UDP-glucose 4-epimerase, a bacterial enzyme, is the target.
Target sequence: MPKTEDMLPKPLSPYAVSKLAAEKYCQVFTRLYGLETVALRYFNVFGPRQDPTSQYSAVIPKFISAIQKDKSPVVFGDGEQSRDFTHVENVVEANLLACERGFEELSGEVFNIACGKRITINKLIRAVNEVLGKAVKPVYADPRPGDVKHSLANIGKARQFLGYEAKVDFYRGIRRVIEDMNAQTESGEASHG
Starting binder, a 63-residue minibinder: MSDISDFEDFYDFFRFAANSDDDDDDYAVAIIFYSKDDDGDEYAYLYFQGFDNHRRFARARRR

The predicted pose of the binder on its target:
Amino acid sequence: MPKTEDMLPKPLSPYAVSKLAAEKYCQVFTRLYGLETVALRYFNVFGPRQDPTSQYSAVIPKFISAIQKDKSPVVFGDGEQSRDFTHVENVVEANLLACERGFEELSGEVFNIACGKRITINKLIRAVNEVLGKAVKPVYADPRPGDVKHSLANIGKARQFLGYEAKVDFYRGIRRVIEDMNAQTESGEASHG
Amino acid sequence: MSDISDFEDFYDFFRFAANSDDDDDDYAVAIIFYSKDDDGDEYAYLYFQGFDNHRRFARARRR
Repeated sequence: MPKTEDMLPKPLSPYAVSKLAAEKYCQVFTRLYGLETVALRYFNVFGPRQDPTSQYSAVIPKFISAIQKDKSPVVFGDGEQSRDFTHVENVVEANLLACERGFEELSGEVFNIACGKRITINKLIRAVNEVLGKAVKPVYADPRPGDVKHSLANIGKARQFLGYEAKVDFYRGIRRVIEDMNAQTESGEASHG
Repeated sequence: MSDISDFEDFYDFFRFAANSDDDDDDYAVAIIFYSKDDDGDEYAYLYFQGFDNHRRFARARRR
């Protein structure tokens, strides 16, 4: 059930094809030309200072903004769908590890970089309410077509071979995102969503 | 291509991974490859393409 690096990808979009192609080029260039390479897969990354106006904005900044304004977040489905939400500091740490010497034997390898914990949308909403000191209830809407029910990554390979640990857990990550949003509001800068 | 060196540089480079593809595998992919420059200094070169189709490329001195 947790995704491993050796599972066969099933790309359904040009972007998904480009991701797979990049991994394969790394492996081929290592094998044929000796180019040292590593590929890192970042799962459901969240963090402060994201572009909230992007049409691809993740659910976390949207839910925080709604609850902070005492408005019900909209959940597509029953809220029991889950993701491996990964705070961006864990991604940064993984990249810093990959910049060290001593991992040359891992050339051509792919690593999942994630928190390794399954968080439901309902738990996300409870966590945001707890940090904000609020009790805003969600509104549930019909599931969107094509939504993945659950996503969880196995980080065992990165732990074993890169020394990677998800040092910032989901709940600490949520607090940090909210603190960043509050600091922007306190500075008097225009809010943008 | 940007030179990146500290935590904030890496953070700014990767903040776009936070909107990774939700319709396939729920992850973004970054490629790191390594090379030496003419002076023998080693660098890690970082590349990824965000779901917004924006390509990002940077390098960091290898430690």
All structures and outcomes here are computed, not measured: a structure prediction model expects these effects, and real binding may differ.

**Trial 1: Y11L, A30E, A60Y**

This trial makes three changes to the binder: Y11L in helix 1, A30E in strand 1 and A60Y in strand 3. The result ranks higher than the start, so all three are carried forward. L11 keeps only the contact with target V88, giving up Y11's contacts with target P48 and R49 and its hydrogen bond to the backbone of P48. E30 keeps the strand pairing with target L40 and adds hydrogen bonds to target Y42 and N95. Y60 now rests against target C99 and E100 and hydrogen-bonds to E100, where A60 made only faint contact. The gains at 30 and 60 probably outweigh the loss at 11, since both new side chains bring polar groups that alanine lacks. The trial doesn't separate their shares.

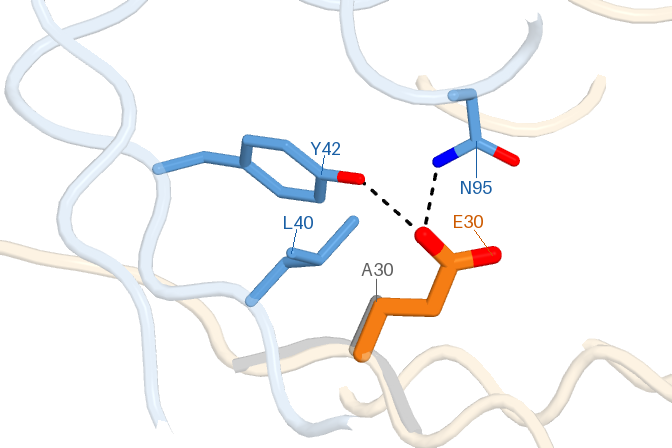
Close-up of A30E, with the old side chain in gray, the new one in orange and target residues L40, Y42 and N95 in blue. Dashes in these pictures mark polar contacts in a single prediction; some don't hold up in repeat predictions, and the text doesn't count them.

**Trial 2: R15A, F16D, F51P**

Two changes fall in helix 1 (R15A and F16D) and one in strand 2 (F51P). Together they rank about level with the best design so far, which stays in place. R15 lies against target R49 and pairs through its backbone with target D51; A15 scarcely reaches R49. F16 touches target D51, while D16 has no lasting contact. P51 still meets target Y15, as F51 did. The lost contacts may simply be ones the interface can spare, though with three changes at once, small effects could also cancel.

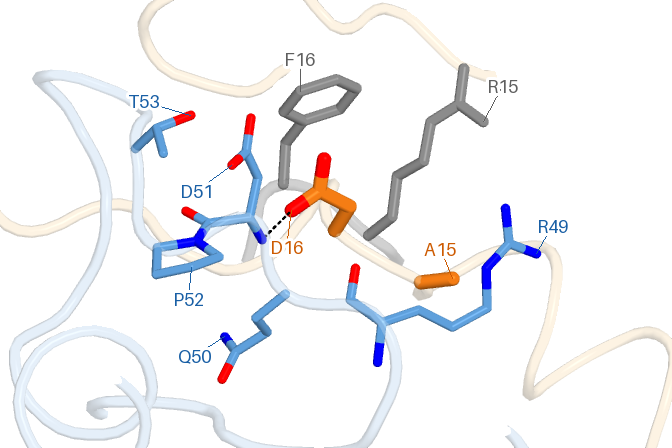
Close-up of R15A and F16D, with target residues R49, Q50, D51, P52 and T53.

**Trial 3: N19Q, V29H, Y60L**

The changes are N19Q in a loop, V29H in strand 1 and Y60L in strand 3. This combination is predicted to impair binding badly, and none of it is kept. Position 19 has no steady contact before or after. H29 does well locally: it keeps target K19 and adds contact and a hydrogen bond with target E23. L60, however, loses everything Y60 had at target C99 and E100, and the whole binder shifts. A likely factor is that leucine has neither tyrosine's ring nor its hydroxyl, but the trial doesn't isolate that change.

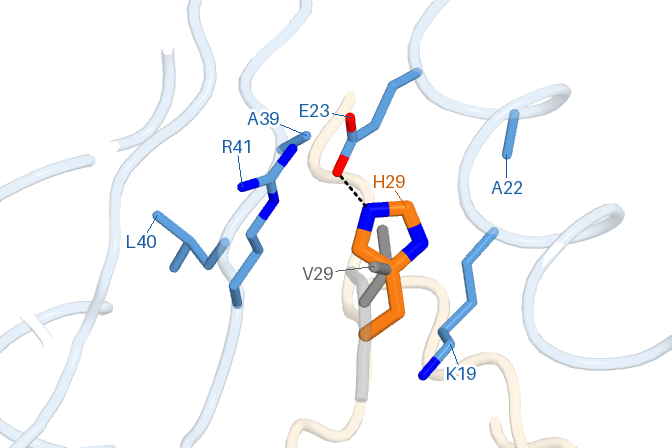
Close-up of V29H, with target residues K19, A22, E23, A39, L40 and R41.

**Trial 4: F14I, F16K, Y60V**

Here F14I and F16K alter helix 1, and Y60V alters strand 3. The trio ranks far lower than the best design so far and is dropped. F14 sits against target Y42, V91 and N95, F16 against target D51, and Y60 against target C99 and E100. All three replacements end up without steady target contact. The binder also moves, and F7 and E8 at the start of the helix lose their partners. Losing two aromatic side chains from well-packed spots probably weakens the hold, but the shift in position prevents a cleaner reading.

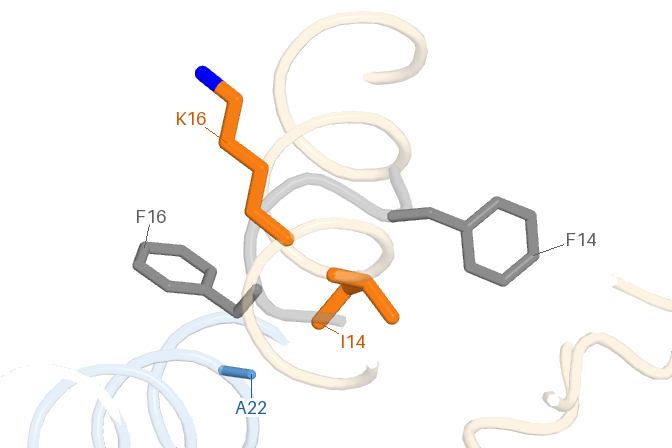
Close-up of F14I and F16K, with the old binder laid onto the new pose and target residue A22 drawn.

**Trial 5: F7I, A28V, F33M**

F7I is in helix 1, while A28V and F33M are in strand 1. As a set they are expected to reduce affinity, and the best design so far stands. F7 packs against target E89 and V92; I7 holds neither. V28 keeps the backbone pairing with target Y42 and adds side-chain contact there, and M33 still meets target L35. The binder shifts, with F10 losing target L96 and F14 losing target N95. The smaller, non-aromatic I7 may fill its site less well, since the two strand positions keep their contacts.

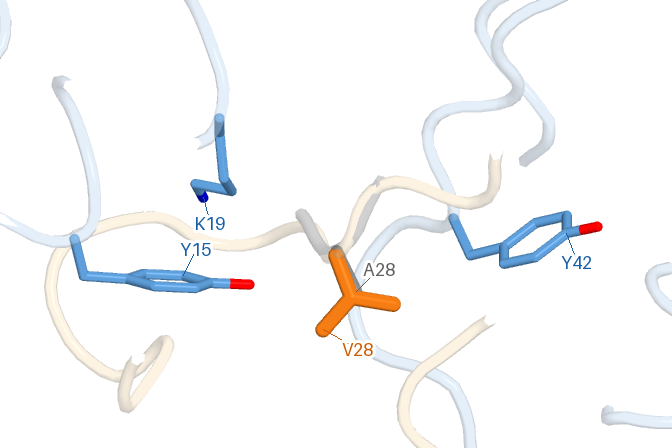
Close-up of A28V, with target residues Y15, K19 and Y42.

**Trial 6: L11V, Y34R, A44L**

This trial combines L11V in helix 1, Y34R in strand 1 and A44L in strand 2. It ranks lower, so the three changes are set aside. V11 still touches target V88. R34 keeps the backbone pairing with target E36 and the contact with target F103, and swaps Y34's hydrogen bond to the backbone of target A98 for a salt bridge with E36. L44 keeps target C99 and adds F103. The edited positions look sound, so they don't explain the drop; the visible losses are elsewhere, where F10, F14 and A17 each give up a contact.

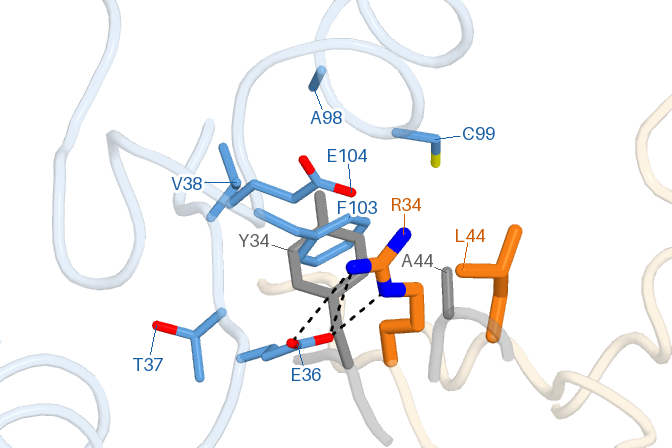
Close-up of Y34R and A44L, with target residues E36, T37, V38, A98, C99, F103 and E104.

**Trial 7: F10V, D21H, Y34F**

The changes are F10V in helix 1, D21H in a loop and Y34F in strand 1. No clear difference from the best design so far is predicted, so nothing is carried forward. V10 keeps target V92 and N95 but no longer reaches L96. Position 21 has no steady partner either way. F34 loses the hydrogen bond to the backbone of target A98, keeps E36 and F103, and gains contact with C99. Without its hydroxyl, the ring may simply trade a polar contact for a greasier one at little net cost.

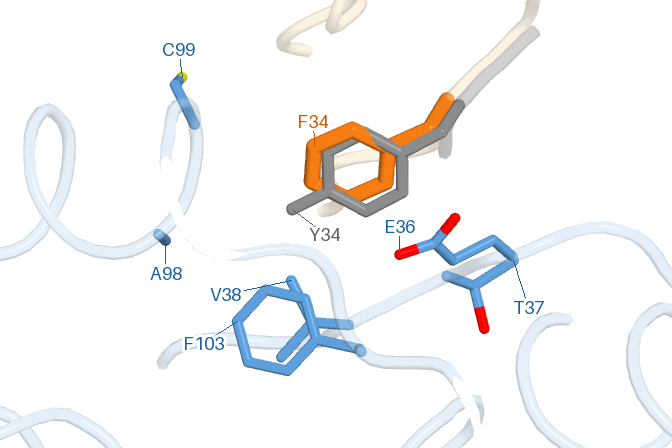
Close-up of Y34F, with target residues E36, T37, V38, A98, C99 and F103.

**Trial 8: D21T, A28N, I32T**

D21T lies in a loop, and A28N and I32T lie in strand 1. This set is expected to hurt considerably, and the best design so far is unchanged. T21 is as free of contact as D21. N28 keeps the pairing with target Y42 and adds a hydrogen bond to target Y15. T32 keeps its pairing with target V38 and touches F103. Despite these local gains, the binder shifts and F7 and E8 lose their target contacts. Threonine is smaller and more polar than isoleucine, which may unsettle the strand, but the contacts don't prove it.

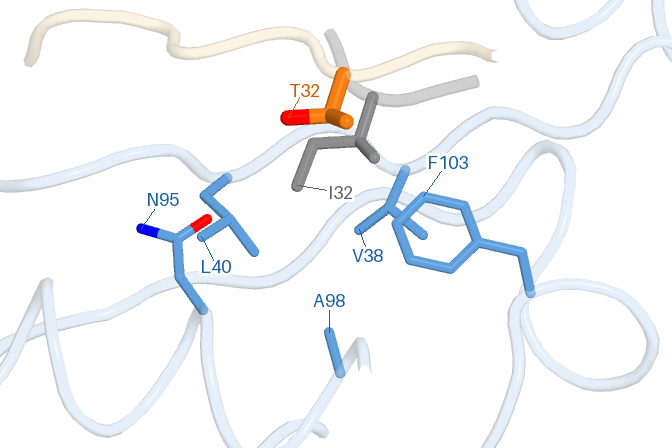
Close-up of I32T, with target residues V38, L40, N95, A98 and F103.

**Trial 9: F16D, A18L, Y34F**

F16D is in helix 1, A18L in the loop after it, and Y34F in strand 1. The trio is predicted to improve binding, and all three changes join the best design so far. D16 gives up F16's contact with target D51. L18 packs on target V45 and V88, where A18 had only weak contact with V45 and Q50. F34 exchanges the hydrogen bond to the backbone of target A98 for contact with C99, keeping E36 and F103. A plausible contributor is L18, a larger hydrophobic side chain beside two valines, but it is never tested alone.

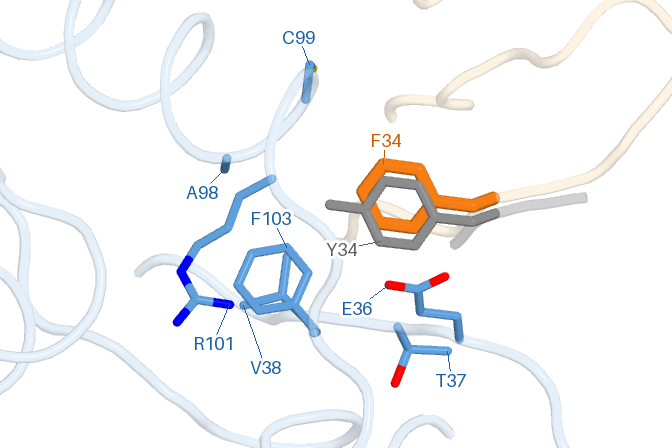
Close-up of Y34F, with target residues E36, T37, V38, A98, C99, R101 and F103.

**Trial 10: R15K, D21N, D52E**

Helix 1 carries R15K, and two loops carry D21N and D52E. The result ranks lower, and the changes are discarded. K15 behaves like R15, touching target R49 despite the like charge. N21 keeps only a trace of contact with target Y56, and E52 gains a hydrogen bond to that same tyrosine. Nothing at the edited sites accounts for the loss. Elsewhere, L18 leaves target V88 and D22 loses its salt bridge with target R83.

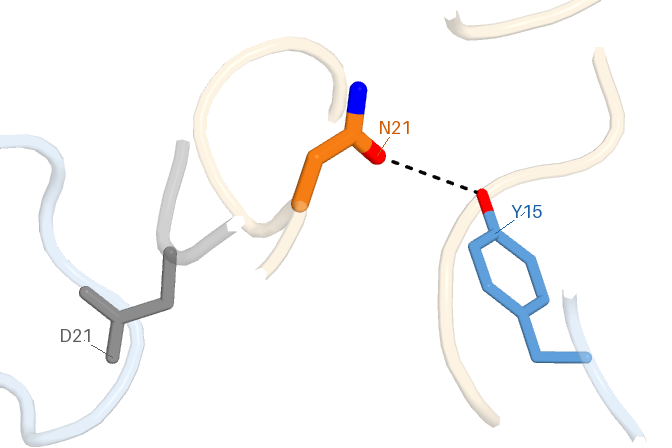
Close-up of D21N, with the old binder laid onto the new pose and target residue Y15 drawn.

**Trial 11: F10I, S20D, G50R**

The changes are F10I in helix 1, S20D in a loop and G50R in strand 2. They are expected to reduce affinity, so the best design so far remains. I10 keeps target V92, N95 and L96. D20 loses S20's faint contacts. G50's backbone hydrogen-bonds to target Y15 and K19, but R50 retains only slight contact with Y15. The bulky arginine probably disturbs that close backbone approach, though the other changes may contribute.

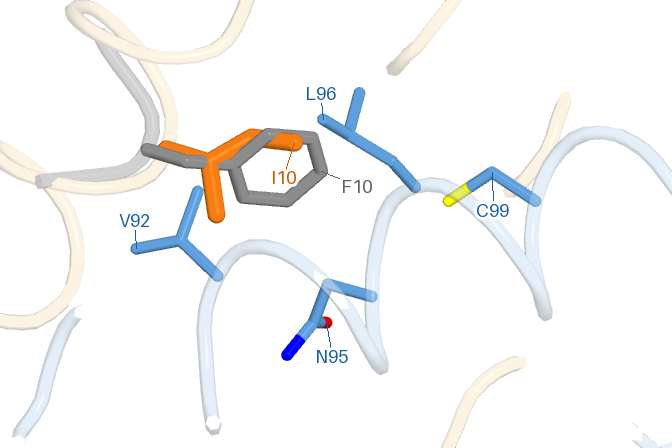
Close-up of F10I, with target residues V92, N95, L96 and C99.

**Trial 12: F7L, F34R, Q49I**

F7L changes helix 1, F34R strand 1 and Q49I strand 2. Together they rank lower and go no further. L7 keeps target V92 but drops E89 and E93. R34 gains a salt bridge with target E36 and hydrogen bonds to the backbone of A98 and R101, yet loses contact with F103. I49 still packs on target K19 and adds Y15, but Q49's hydrogen bond to S18 is gone. The new polar contacts at 34 evidently don't rescue the set, perhaps because a charged side chain is costly to bury.

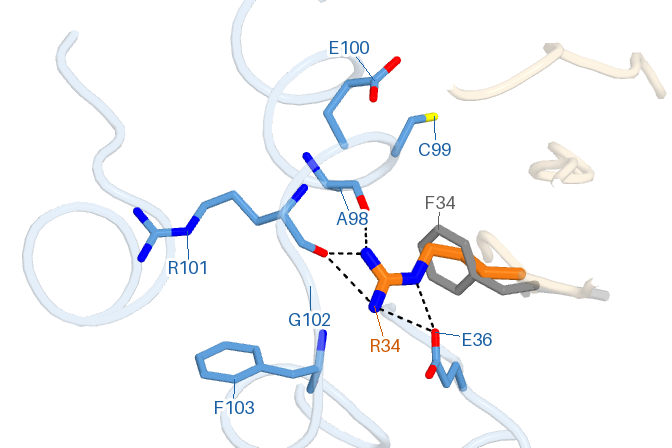
Close-up of F34R, with target residues E36, A98, C99, E100, R101, G102 and F103.

**Trial 13: F10I, R15Q, N53V**

This trial puts F10I and R15Q in helix 1 and N53V in a loop. Binding is predicted to be much weaker, and the changes are rejected. I10 again keeps all of F10's partners. Q15 relieves the like charge near target R49 and hydrogen-bonds to it. V53 loses N53's contact with target Y15. That is the only direct loss at an edited site, and it seems small for so large a drop, so the contacts leave the result largely unexplained.

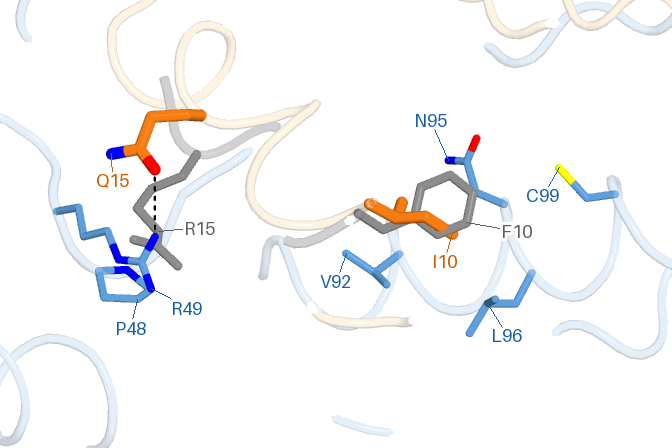
Close-up of F10I and R15Q, with target residues P48, R49, V92, N95, L96 and C99.

**Trial 14: R15D, I31S, G50N**

R15D is in helix 1, I31S in strand 1 and G50N in strand 2. The combination is expected to hurt, leaving the best design so far as it was. D15 still touches target R49, now with opposite charge. S31 barely meets target A22 and C26, where I31 packs firmly on both and on A39. N50 loses G50's backbone hydrogen bonds to target Y15 and K19. Serine is probably too small and polar for this greasy site, though G50N may share the blame.

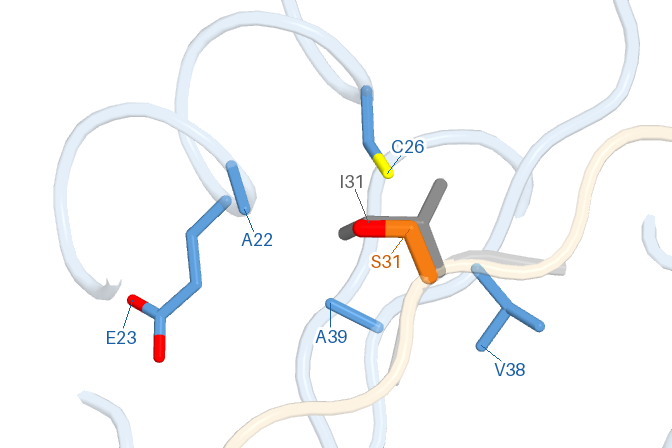
Close-up of I31S, with target residues A22, E23, C26, V38 and A39.

**Trial 15: A44E, L46F, G50S**

All three changes, A44E, L46F and G50S, are in strand 2. They rank far lower, and the best design so far is kept. The model no longer settles on a trustworthy placement, so the new contacts can't be read. Beforehand, A44 packs on target C99, L46 lightly touches N95 and C99, and G50's backbone bonds to Y15 and K19. A charged glutamate beside C99 may be poorly suited, but the trial can't single it out.

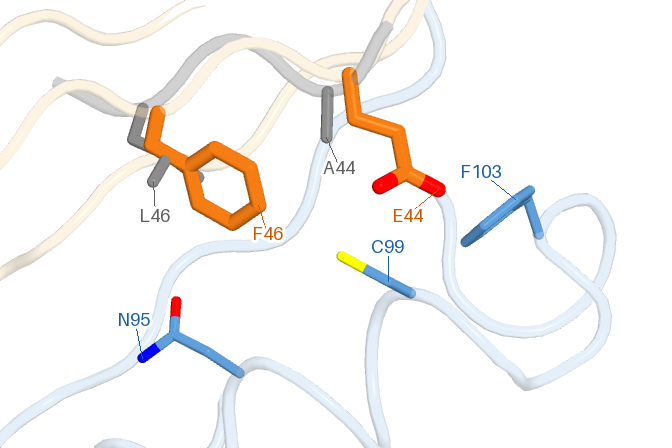
Close-up of L46F and A44E, with target residues N95, C99 and F103.

**Where this leaves the design**

The best design overall comes from trial 9. It carries Y11L, F16D, A18L, A30E, Y34F and A60Y, and ranks far higher than the start.
Best design: MSDISDFEDFLDFFRDALNSDDDDDDYAVEIIFFSKDDDGDEYAYLYFQGFDNHRRFARYRRR

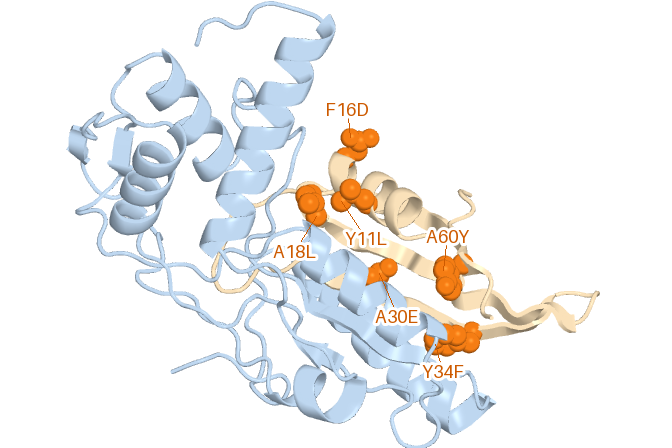
The whole final complex, with the target in pale blue, the binder in pale orange and the side chains that differ from the start as orange spheres.

**What this target wants from a binder**

The predictions favor a greasy helix face against the target helix containing V88, V92 and N95. Binder positions 7 and 14 are best left as phenylalanine: F7I, F7L and F14I all appear in sets that rank lower. Position 10 is less clear, as valine appears in a neutral set and isoleucine in two poorer ones. Leucine at 18 looks useful beside target V45 and V88.

In strand 1, keep the backbone pairing with the target strand, isoleucine at 31 and 32, and glutamate at 30 for target Y42 and N95. Position 34 favors an aromatic: phenylalanine appears in one neutral and one better set, arginine in two worse ones. Tyrosine at 60 suits target C99 and E100, and both sets that replace it rank far lower.

Keep glycine at 50, since all three sets that change it lose ground. At 16, which needs no target contact, aspartate is tolerated. Avoid trusting a new hydrogen bond or salt bridge by itself, as several lower-ranked sets gain one. Because every trial combines three changes, these remain leanings to test one at a time.